# Side-chain choices in a minibinder against a DUF4440 protein

The target is a DUF4440 domain-containing protein from *Pseudoalteromonas*. Its binding site combines a helix bearing polar and charged side chains with neighboring loops and strands that expose hydrophobic residues.

Target sequence, which may represent one domain of the protein: MDILEKIVALEQGLHTPQMRSDIERISDYIHDEFYEDGLFSKGMTKADILTGLKHEDLSKHKIVSEDYKLVSQSRTQVIITYISALESALGERSYHAQRHSTWCRCSDDKWRLISHSATLI

Starting sequence of the 91-residue helical minibinder: SEPKTEKDLLEVVKEVLKGEDLDEILLSLIEEKGMMLDDETKKYLVRKFPKKELREFIKELRKALTAEEVIEVMKKFFKIVIKLLKELDKE

The predicted pose of the binder on its target:
Amino acid sequence: MDILEKIVALEQGLHTPQMRSDIERISDYIHDEFYEDGLFSKGMTKADILTGLKHEDLSKHKIVSEDYKLVSQSRTQVIITYISALESALGERSYHAQRHSTWCRCSDDKWRLISHSATLI
Amino acid sequence: SEPKTEKDLLEVVKEVLKGEDLDEILLSLIEEKGMMLDDETKKYLVRKFPKKELREFIKELRKALTAEEVIEVMKKFFKIVIKLLKELDKE
């Protein structure tokens, strides 16, 4: 499998309600040293993100994403960008953002998200 | 060509701060991060977020001239939000 395809599948997996509502499961895809590098959320830790997910309600919205691009890769790190939005039940999209995600290959050979950022567009 | 709908961080925050209702501003700042909280959690945050602190954050954000200044204030703001969410988890 192409490394970009693999990382995009992981990123999109994090957007699903099944993953986002399963704290133990999603926690295993987020690096313990995770930090958010986003506009309003710089310095958020893994614990902070998991706390937010516990109170999230996406029953009225879904995360949509497109235009994935590979920024850089090494044996142990992949950086991607993509465009995201929240889509309402009526099909209206809001919170369009350019996003960057850094995934690292850990010692157990599993890829985990170690940083994430968003810039509104 | 460059997107005409592109907004920088400073412009986005200033737009939120045009609101007149303190509770509305609080929830709008949280939602600009893309955090879609359930209704009961929103009610909890509106009730529990310290109003004195919120007014100070709004004052600082109105004075901000750069994205870096906004980032530093928003970091402190979200630290309180997360603290309150952790307290809600213990209830």

Initially, binder Leu9, Lys33, Met74 and Phe78 gather around target Phe40. Binder helix 5 runs along target Met44, Asp48, Thr51 and His55, while the loop between binder helices 2 and 3 forms backbone hydrogen bonds with target His55 and Asp57.

All structures and binding effects described here come from computation, and none has been measured. Each design is made from and compared with the current lead, the best design so far, beginning with the starting sequence. Mutations always refer to the binder.

## Design 1: p.Thr5Tyr and p.Glu6Gln

Together, p.Thr5Tyr and p.Glu6Gln are expected to leave affinity about the same. Thr5, in the binder's N-terminal loop, has no stable partner, and Glu6, in helix 1, only grazes target Ile121. Both replacements rest against that isoleucine without evident benefit, so neither is kept.

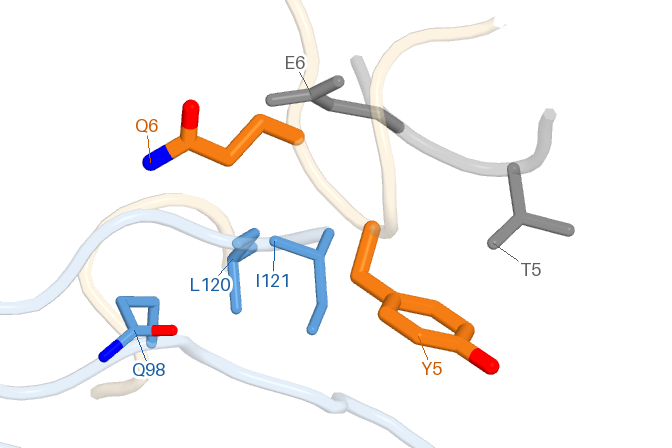
Mutations p.Thr5Tyr and p.Glu6Gln, with old side chains in gray, new ones in orange, and target Gln98, Leu120 and Ile121 in blue. The close-ups each come from a single predicted structure, whose polar contacts are dashed; a bond that most other predictions lack is treated as absent in the text.

## Design 2: p.Met36Lys and p.Ile71Trp

Predicted affinity holds steady with p.Met36Lys and p.Ile71Trp. In helix 5, Ile71 scarcely reaches target Leu39, whereas tryptophan hydrogen-bonds to its backbone and contacts both it and target Leu120. In the binder loop, lysine gives up methionine's packing against target Leu58 and Leu86. The binder shifts, and its Asp38 and Thr41 lose their hydrogen bonds to target His55. Gains and losses may cancel, and the starting design remains the current lead.

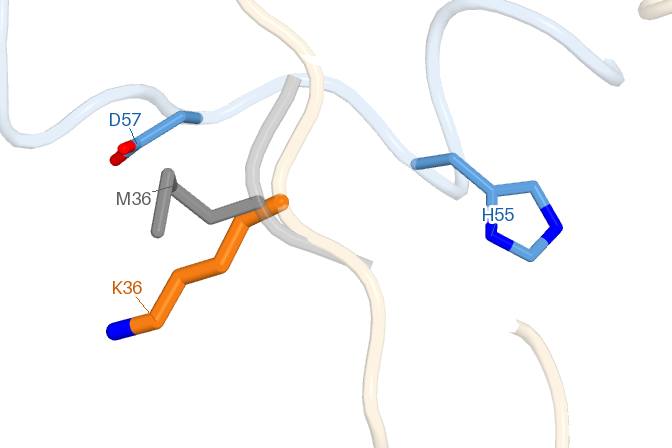
Mutation p.Met36Lys beside target His55 and Asp57, with the old binder superimposed on the new pose.

## Design 3: p.Thr5Phe and p.Leu85Ser

The pair p.Thr5Phe and p.Leu85Ser is expected to reduce affinity and is dropped. Binder position 5 makes no lasting contact before or after. In helix 5, Leu85 lies against target Thr51 and His55, while serine offers only a backbone hydrogen bond to that histidine. Lost nonpolar packing is the likelier cause, although the two mutations are not separated.

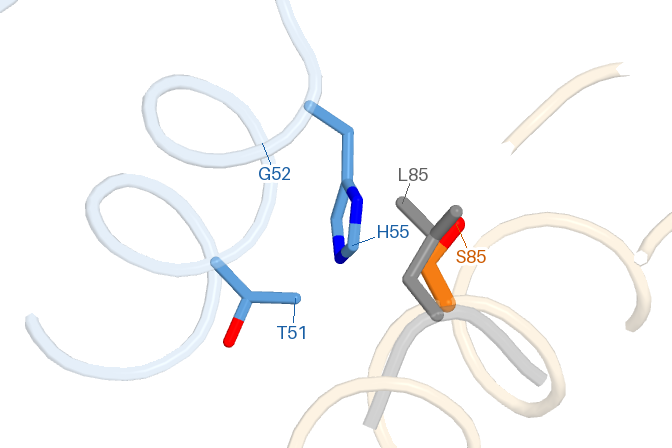
Mutation p.Leu85Ser with target Thr51, Gly52 and His55.

## Design 4: p.Glu6Asn and p.Leu85Pro

Combining p.Glu6Asn with p.Leu85Pro is expected to reduce affinity greatly, and both are discarded. The variant cannot be placed reliably on the target, so its contacts are unknown. Binder Glu6 is peripheral, whereas Leu85 meets target Thr51 and His55. Proline lacks the amide hydrogen needed for helical hydrogen bonding, making distortion of helix 5 a plausible explanation.

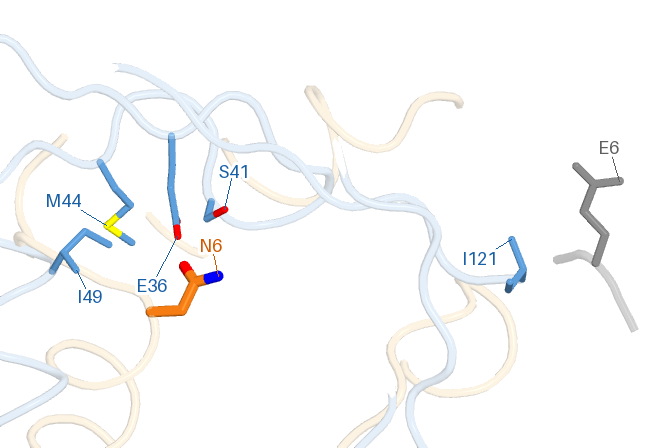
Mutation p.Glu6Asn, overlaid on the earlier pose, with target residues including Ser41, Met44 and Ile121.

## Design 5: p.Glu32Val

Little change in affinity is expected from p.Glu32Val. In binder helix 2, glutamate brushes target Phe40, Tyr95 and Leu120. Valine hydrogen-bonds through its backbone to that tyrosine, which also gains a contact with binder Glu2. These additions appear insufficient, and the current lead stands.

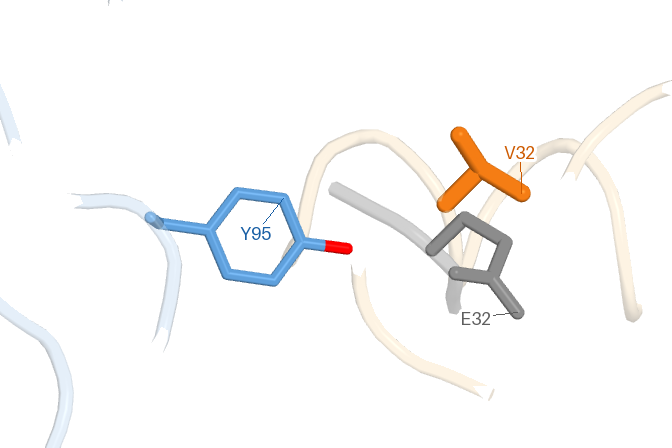
Mutation p.Glu32Val near target Tyr95, with the old binder aligned to the new pose.

## Design 6: p.Asp38Lys

The mutation p.Asp38Lys is expected to enhance affinity greatly. At this loop position, aspartate contributes only a backbone hydrogen bond to target His55. Lysine preserves it, adds a hydrogen bond to the backbone of target Lys54, and lies along target His55, Glu56 and Asp57. A long, positive side chain probably suits this carbonyl oxygen and its acidic neighbors better than a short, negative one. This design becomes the current lead.

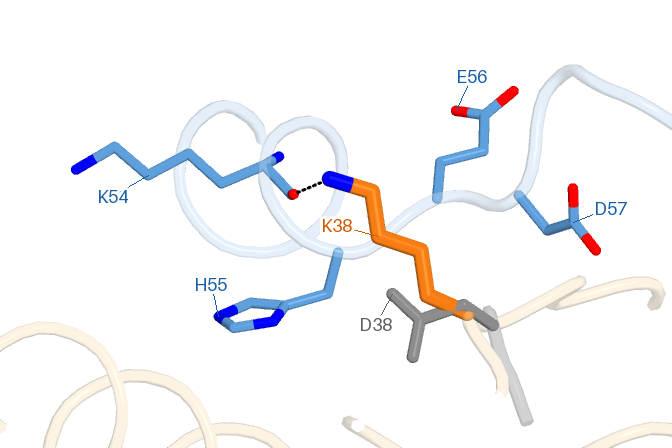
Mutation p.Asp38Lys alongside target Lys54, His55, Glu56 and Asp57.

## Design 7: p.Phe78His

With p.Phe78His, predicted affinity rises. In the current lead, this helix 5 phenylalanine touches target Phe40; histidine instead meets target Ser41 and Met44. Its smaller, polar ring may better match this partly polar loop. Other contacts adjust: binder Met36 exchanges target Leu86 and Tyr95 for His61, and the backbone of binder Glu32 bonds to target Tyr95. His78 is carried forward with Lys38.

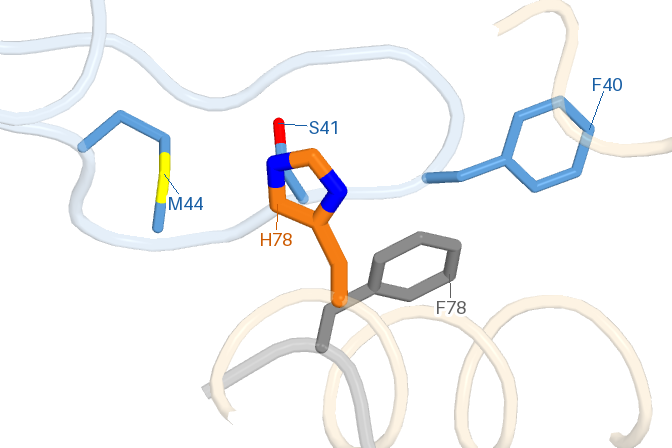
Mutation p.Phe78His with target Phe40, Ser41 and Met44.

## Design 8: p.Lys38Asn

Introducing p.Lys38Asn is expected to reduce affinity. Asparagine hydrogen-bonds to the backbone of target His55 but loses lysine's bond to target Lys54 and its packing against His55 and Glu56. Shorter reach and loss of positive charge could both contribute, so lysine stays.

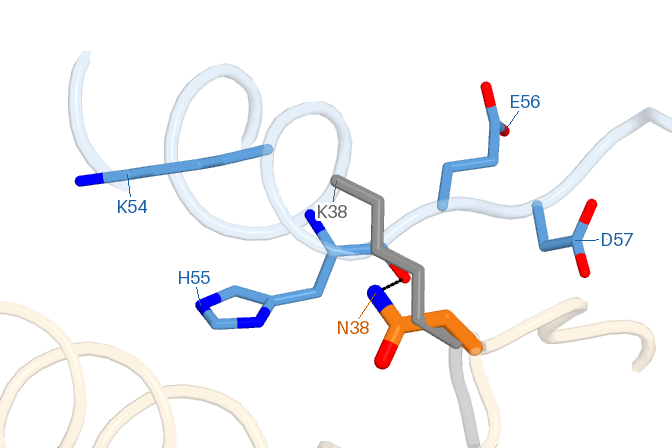
Mutation p.Lys38Asn beside target Lys54 through Asp57.

## Design 9: p.Leu37His

A large fall in predicted affinity follows p.Leu37His. The binder's loop leucine rests against target His55, and no dependable bound arrangement emerges once it is replaced. A rigid, polar ring may fit poorly here, but there are no new contacts with which to check that idea. Leucine is retained.

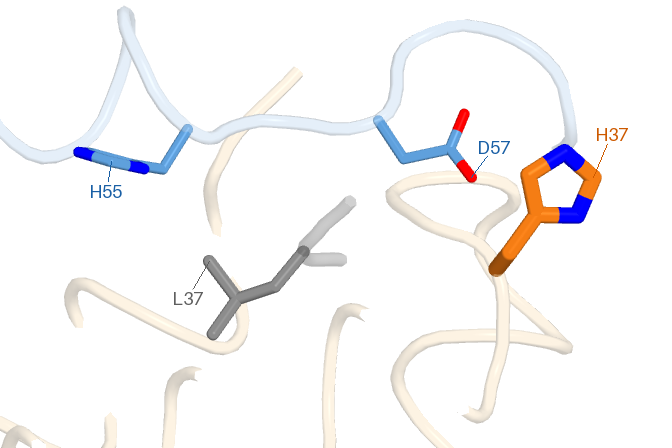
Mutation p.Leu37His, placed on the earlier pose, near target His55 and Asp57.

## Design 10: p.Lys33Val and p.Leu37Arg

The combination of p.Lys33Val and p.Leu37Arg is expected to preserve affinity. Valine maintains the helix 2 contact with target Phe40. Arginine only skims target His55 and Asp57, but new contacts elsewhere, including binder Leu9 with target Leu120, may compensate for leucine's lost packing. Binder position 37 therefore accepts a flexible, charged residue, at least alongside Val33. Neither mutation is adopted.

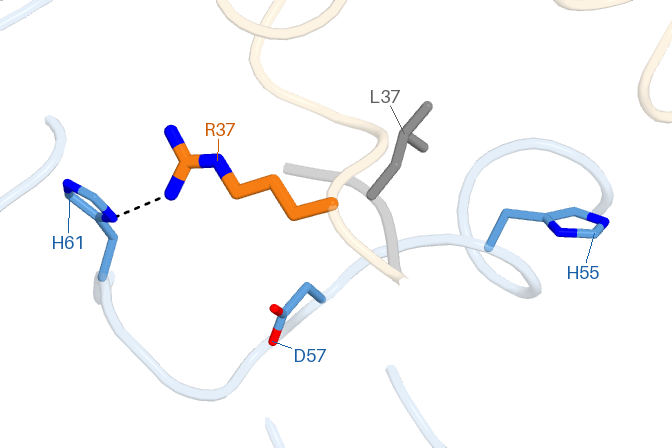
Mutation p.Leu37Arg with target His55, Asp57 and His61.

## Design 11: p.Lys38Tyr

The substitution p.Lys38Tyr is expected to reduce affinity sharply. Lysine reaches the backbone of target Lys54 and lies against His55 and Glu56, whereas the tyrosine variant has no trustworthy placement. A bulky, neutral ring presumably cannot replace a flexible, positive chain. Lysine stays, having outranked aspartate, asparagine and tyrosine.

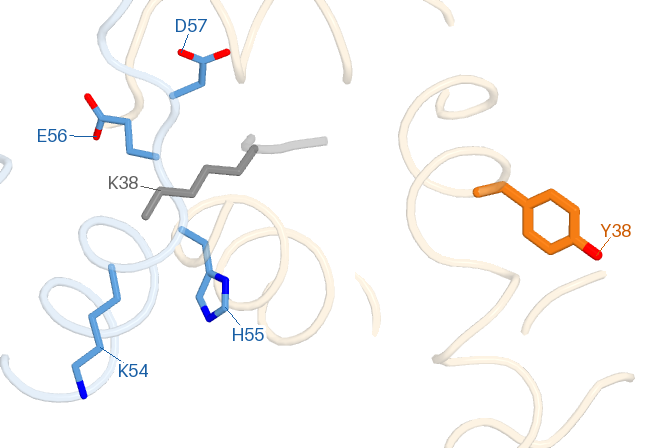
Mutation p.Lys38Tyr, superimposed on the earlier pose, beside target Lys54 through Asp57.

## Design 12: p.Glu32Val

Now made alongside Lys38 and His78, p.Glu32Val is expected to enhance affinity. Its backbone hydrogen bond to target Tyr95 is unchanged. The gains lie in the binder's N-terminal loop, where Lys4 forms a backbone hydrogen bond with target His96 and Thr5 settles against target Ile121. The benefit thus seems indirect and, given the neutral result in design 5, dependent on the surrounding sequence. Val32 joins the current lead.

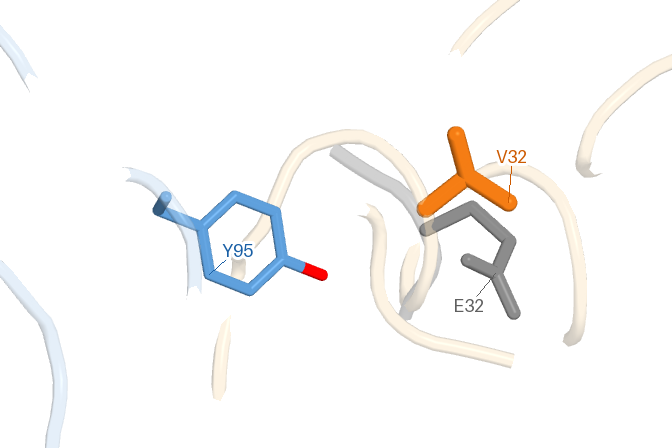
Mutation p.Glu32Val with target Tyr95.

## Design 13: p.Leu88Tyr

No appreciable change in affinity is predicted for p.Leu88Tyr. Either side chain contacts target His55 from near the end of binder helix 5, suggesting that the larger ring adds nothing useful. The current lead keeps leucine.

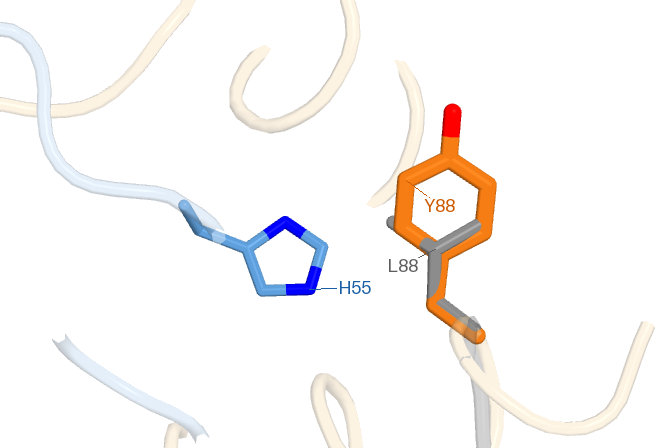
Mutation p.Leu88Tyr beside target His55.

## Design 14: p.Lys86Gly

Affinity is expected to stay much the same after p.Lys86Gly. This helix 5 lysine contacts target Thr51 and forms a salt bridge with target Asp48, while glycine hardly reaches the threonine. The bridge may contribute little, since pairing charges also costs them favorable interactions with water. The mutation is not carried forward.

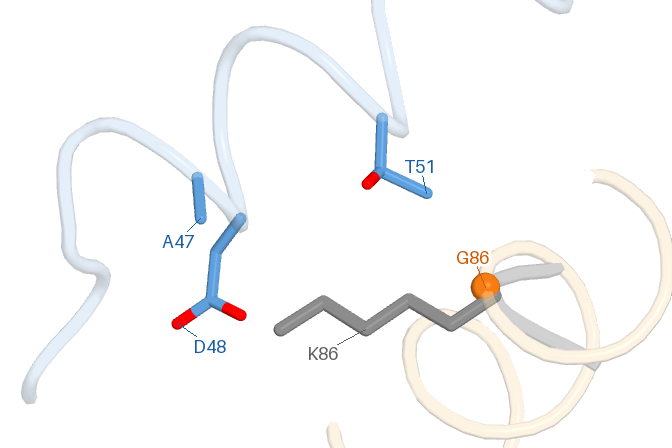
Mutation p.Lys86Gly with target Ala47, Asp48 and Thr51.

## Design 15: p.Thr41Arg

The mutation p.Thr41Arg is expected to reduce affinity severely. In binder helix 3, both residues touch and hydrogen-bond to target His55, so the local contacts do not explain the result. Farther away, the binder loses its Lys4 backbone pairing with target His96, its Thr5 contact with target Ile121 and its Met36 contact with target Leu58, although binder Lys38 gains packing. Accommodating the larger arginine may disturb the wider interface. Threonine stays.

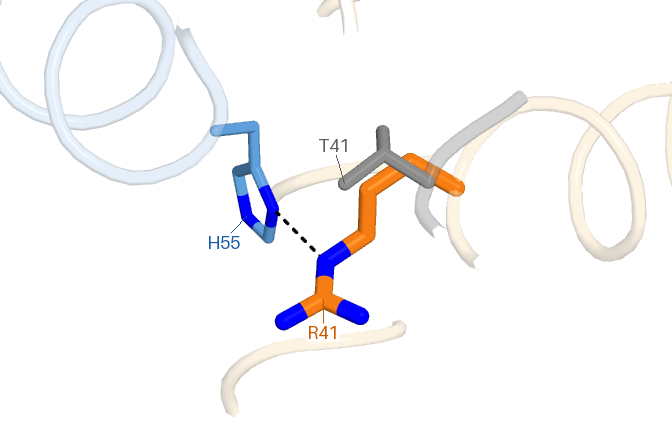
Mutation p.Thr41Arg next to target His55.

## Design 16: p.Lys4Gln

Predicted affinity is essentially unaffected by p.Lys4Gln. In the binder's N-terminal loop, glutamine keeps a hydrogen bond to target His96 but trades the backbone-to-backbone pairing there for a bond to the backbone of target Arg93. The exchange appears even, and lysine is retained.

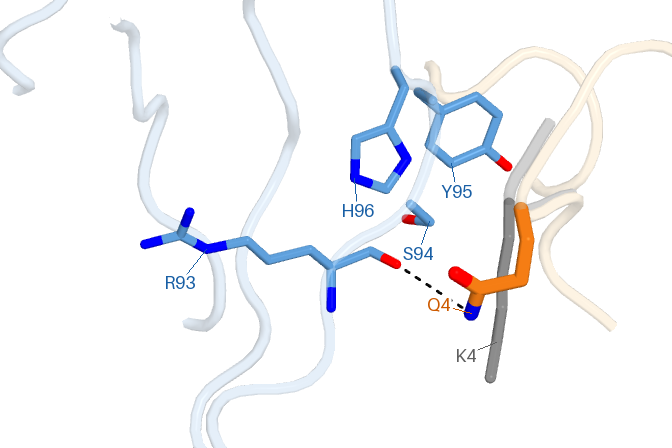
Mutation p.Lys4Gln with target Arg93, Ser94, Tyr95 and His96.

## Design 17: p.Thr5Asn

The change p.Thr5Asn is expected to be neutral for affinity. Threonine sits against target Ile121, while asparagine only grazes it and target Leu120. As in design 1, packing from this position seems to matter little, and the current lead is unchanged.

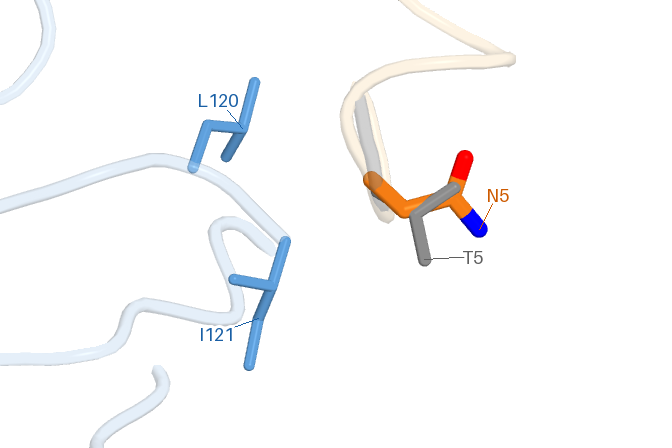
Mutation p.Thr5Asn near target Leu120 and Ile121.

## Design 18: p.Leu9Asp

A steep loss of affinity is expected from p.Leu9Asp. Leucine in binder helix 1 spans target Phe40 and Leu120; aspartate contacts target Leu39 instead. Binder Glu2 also loses its hold on target His61, Ser94 and Tyr95. Placing a carboxylate in a hydrophobic patch is probably costly, even though binder Val13 and Val32 now reach target Phe40. The mutation is rejected.

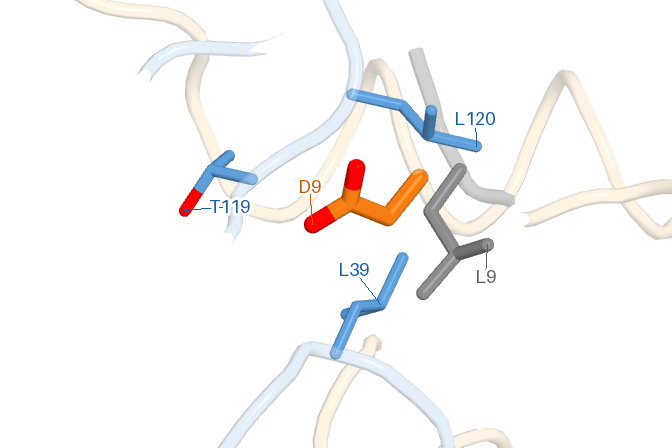
Mutation p.Leu9Asp with target Leu39, Thr119 and Leu120, the old binder overlaid on the new pose.

## Design 19: p.Lys33Ala and p.Met36Phe

Together, p.Lys33Ala and p.Met36Phe are expected to enhance affinity. Alanine in helix 2 largely relinquishes lysine's contact with target Phe40. In the loop, phenylalanine preserves methionine's backbone hydrogen bond with target Asp57 and its packing against target Leu58, His61 and Leu86, and also reaches Tyr95. Binder Lys4 gains a backbone bond with that tyrosine and binder His78 meets target Phe40, while binder Asp89 loses its salt bridge to target Lys54. The aromatic ring may fill its site better, but neither mutation is tested alone. Both are kept.

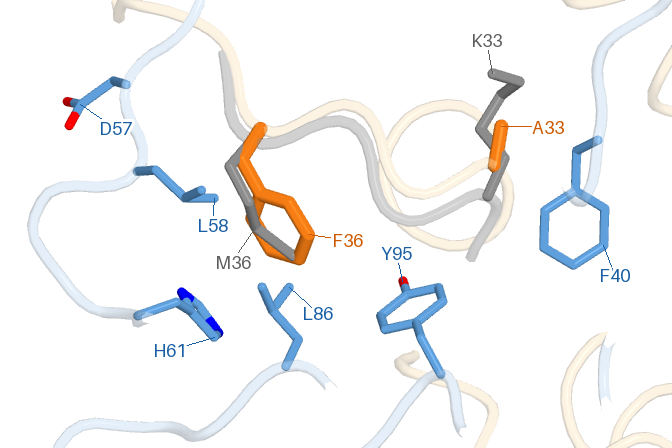
Mutations p.Lys33Ala and p.Met36Phe with target Phe40, Asp57, Leu58, His61, Leu86 and Tyr95.

## What the target asks of a binder

Design 19 is the best overall, with predicted affinity far above that of the start. It carries p.Glu32Val, p.Lys33Ala, p.Met36Phe, p.Asp38Lys and p.Phe78His.

Final sequence: SEPKTEKDLLEVVKEVLKGEDLDEILLSLIEVAGMFLKDETKKYLVRKFPKKELREFIKELRKALTAEEVIEVMKKFHKIVIKLLKELDKE

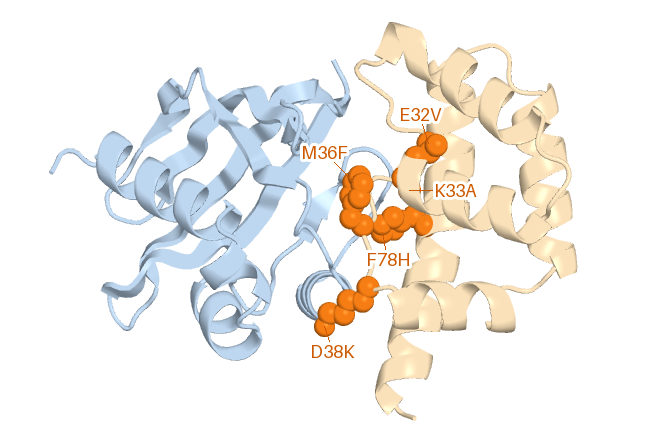
The final complex, with the target in pale blue, the binder in pale orange and side chains that differ from the start as orange spheres.

The predictions favor surrounding target His55 with binder residues: a long, positive lysine at position 38, a compact threonine at 41, and leucines at 37 and 85, although the evidence for 85 comes only from paired mutations. Around target Phe40, they favor a hydrophobic residue at binder position 9, supported by Ile71 and Met74, with histidine at 78 facing target Ser41 and Met44. Binder Phe36, together with Ala33, is favored for the patch around target Leu58 and Tyr95, while binder Val32 helps in the presence of Lys38 and His78.

The predictions disfavor aspartate at binder position 9, histidine at 37, aspartate, asparagine or tyrosine at 38, arginine at 41, and probably serine or proline at 85. Positions 4, 5, 86 and 88 tolerate the single substitutions tried, so a visible contact, even a salt bridge, need not contribute much to predicted affinity.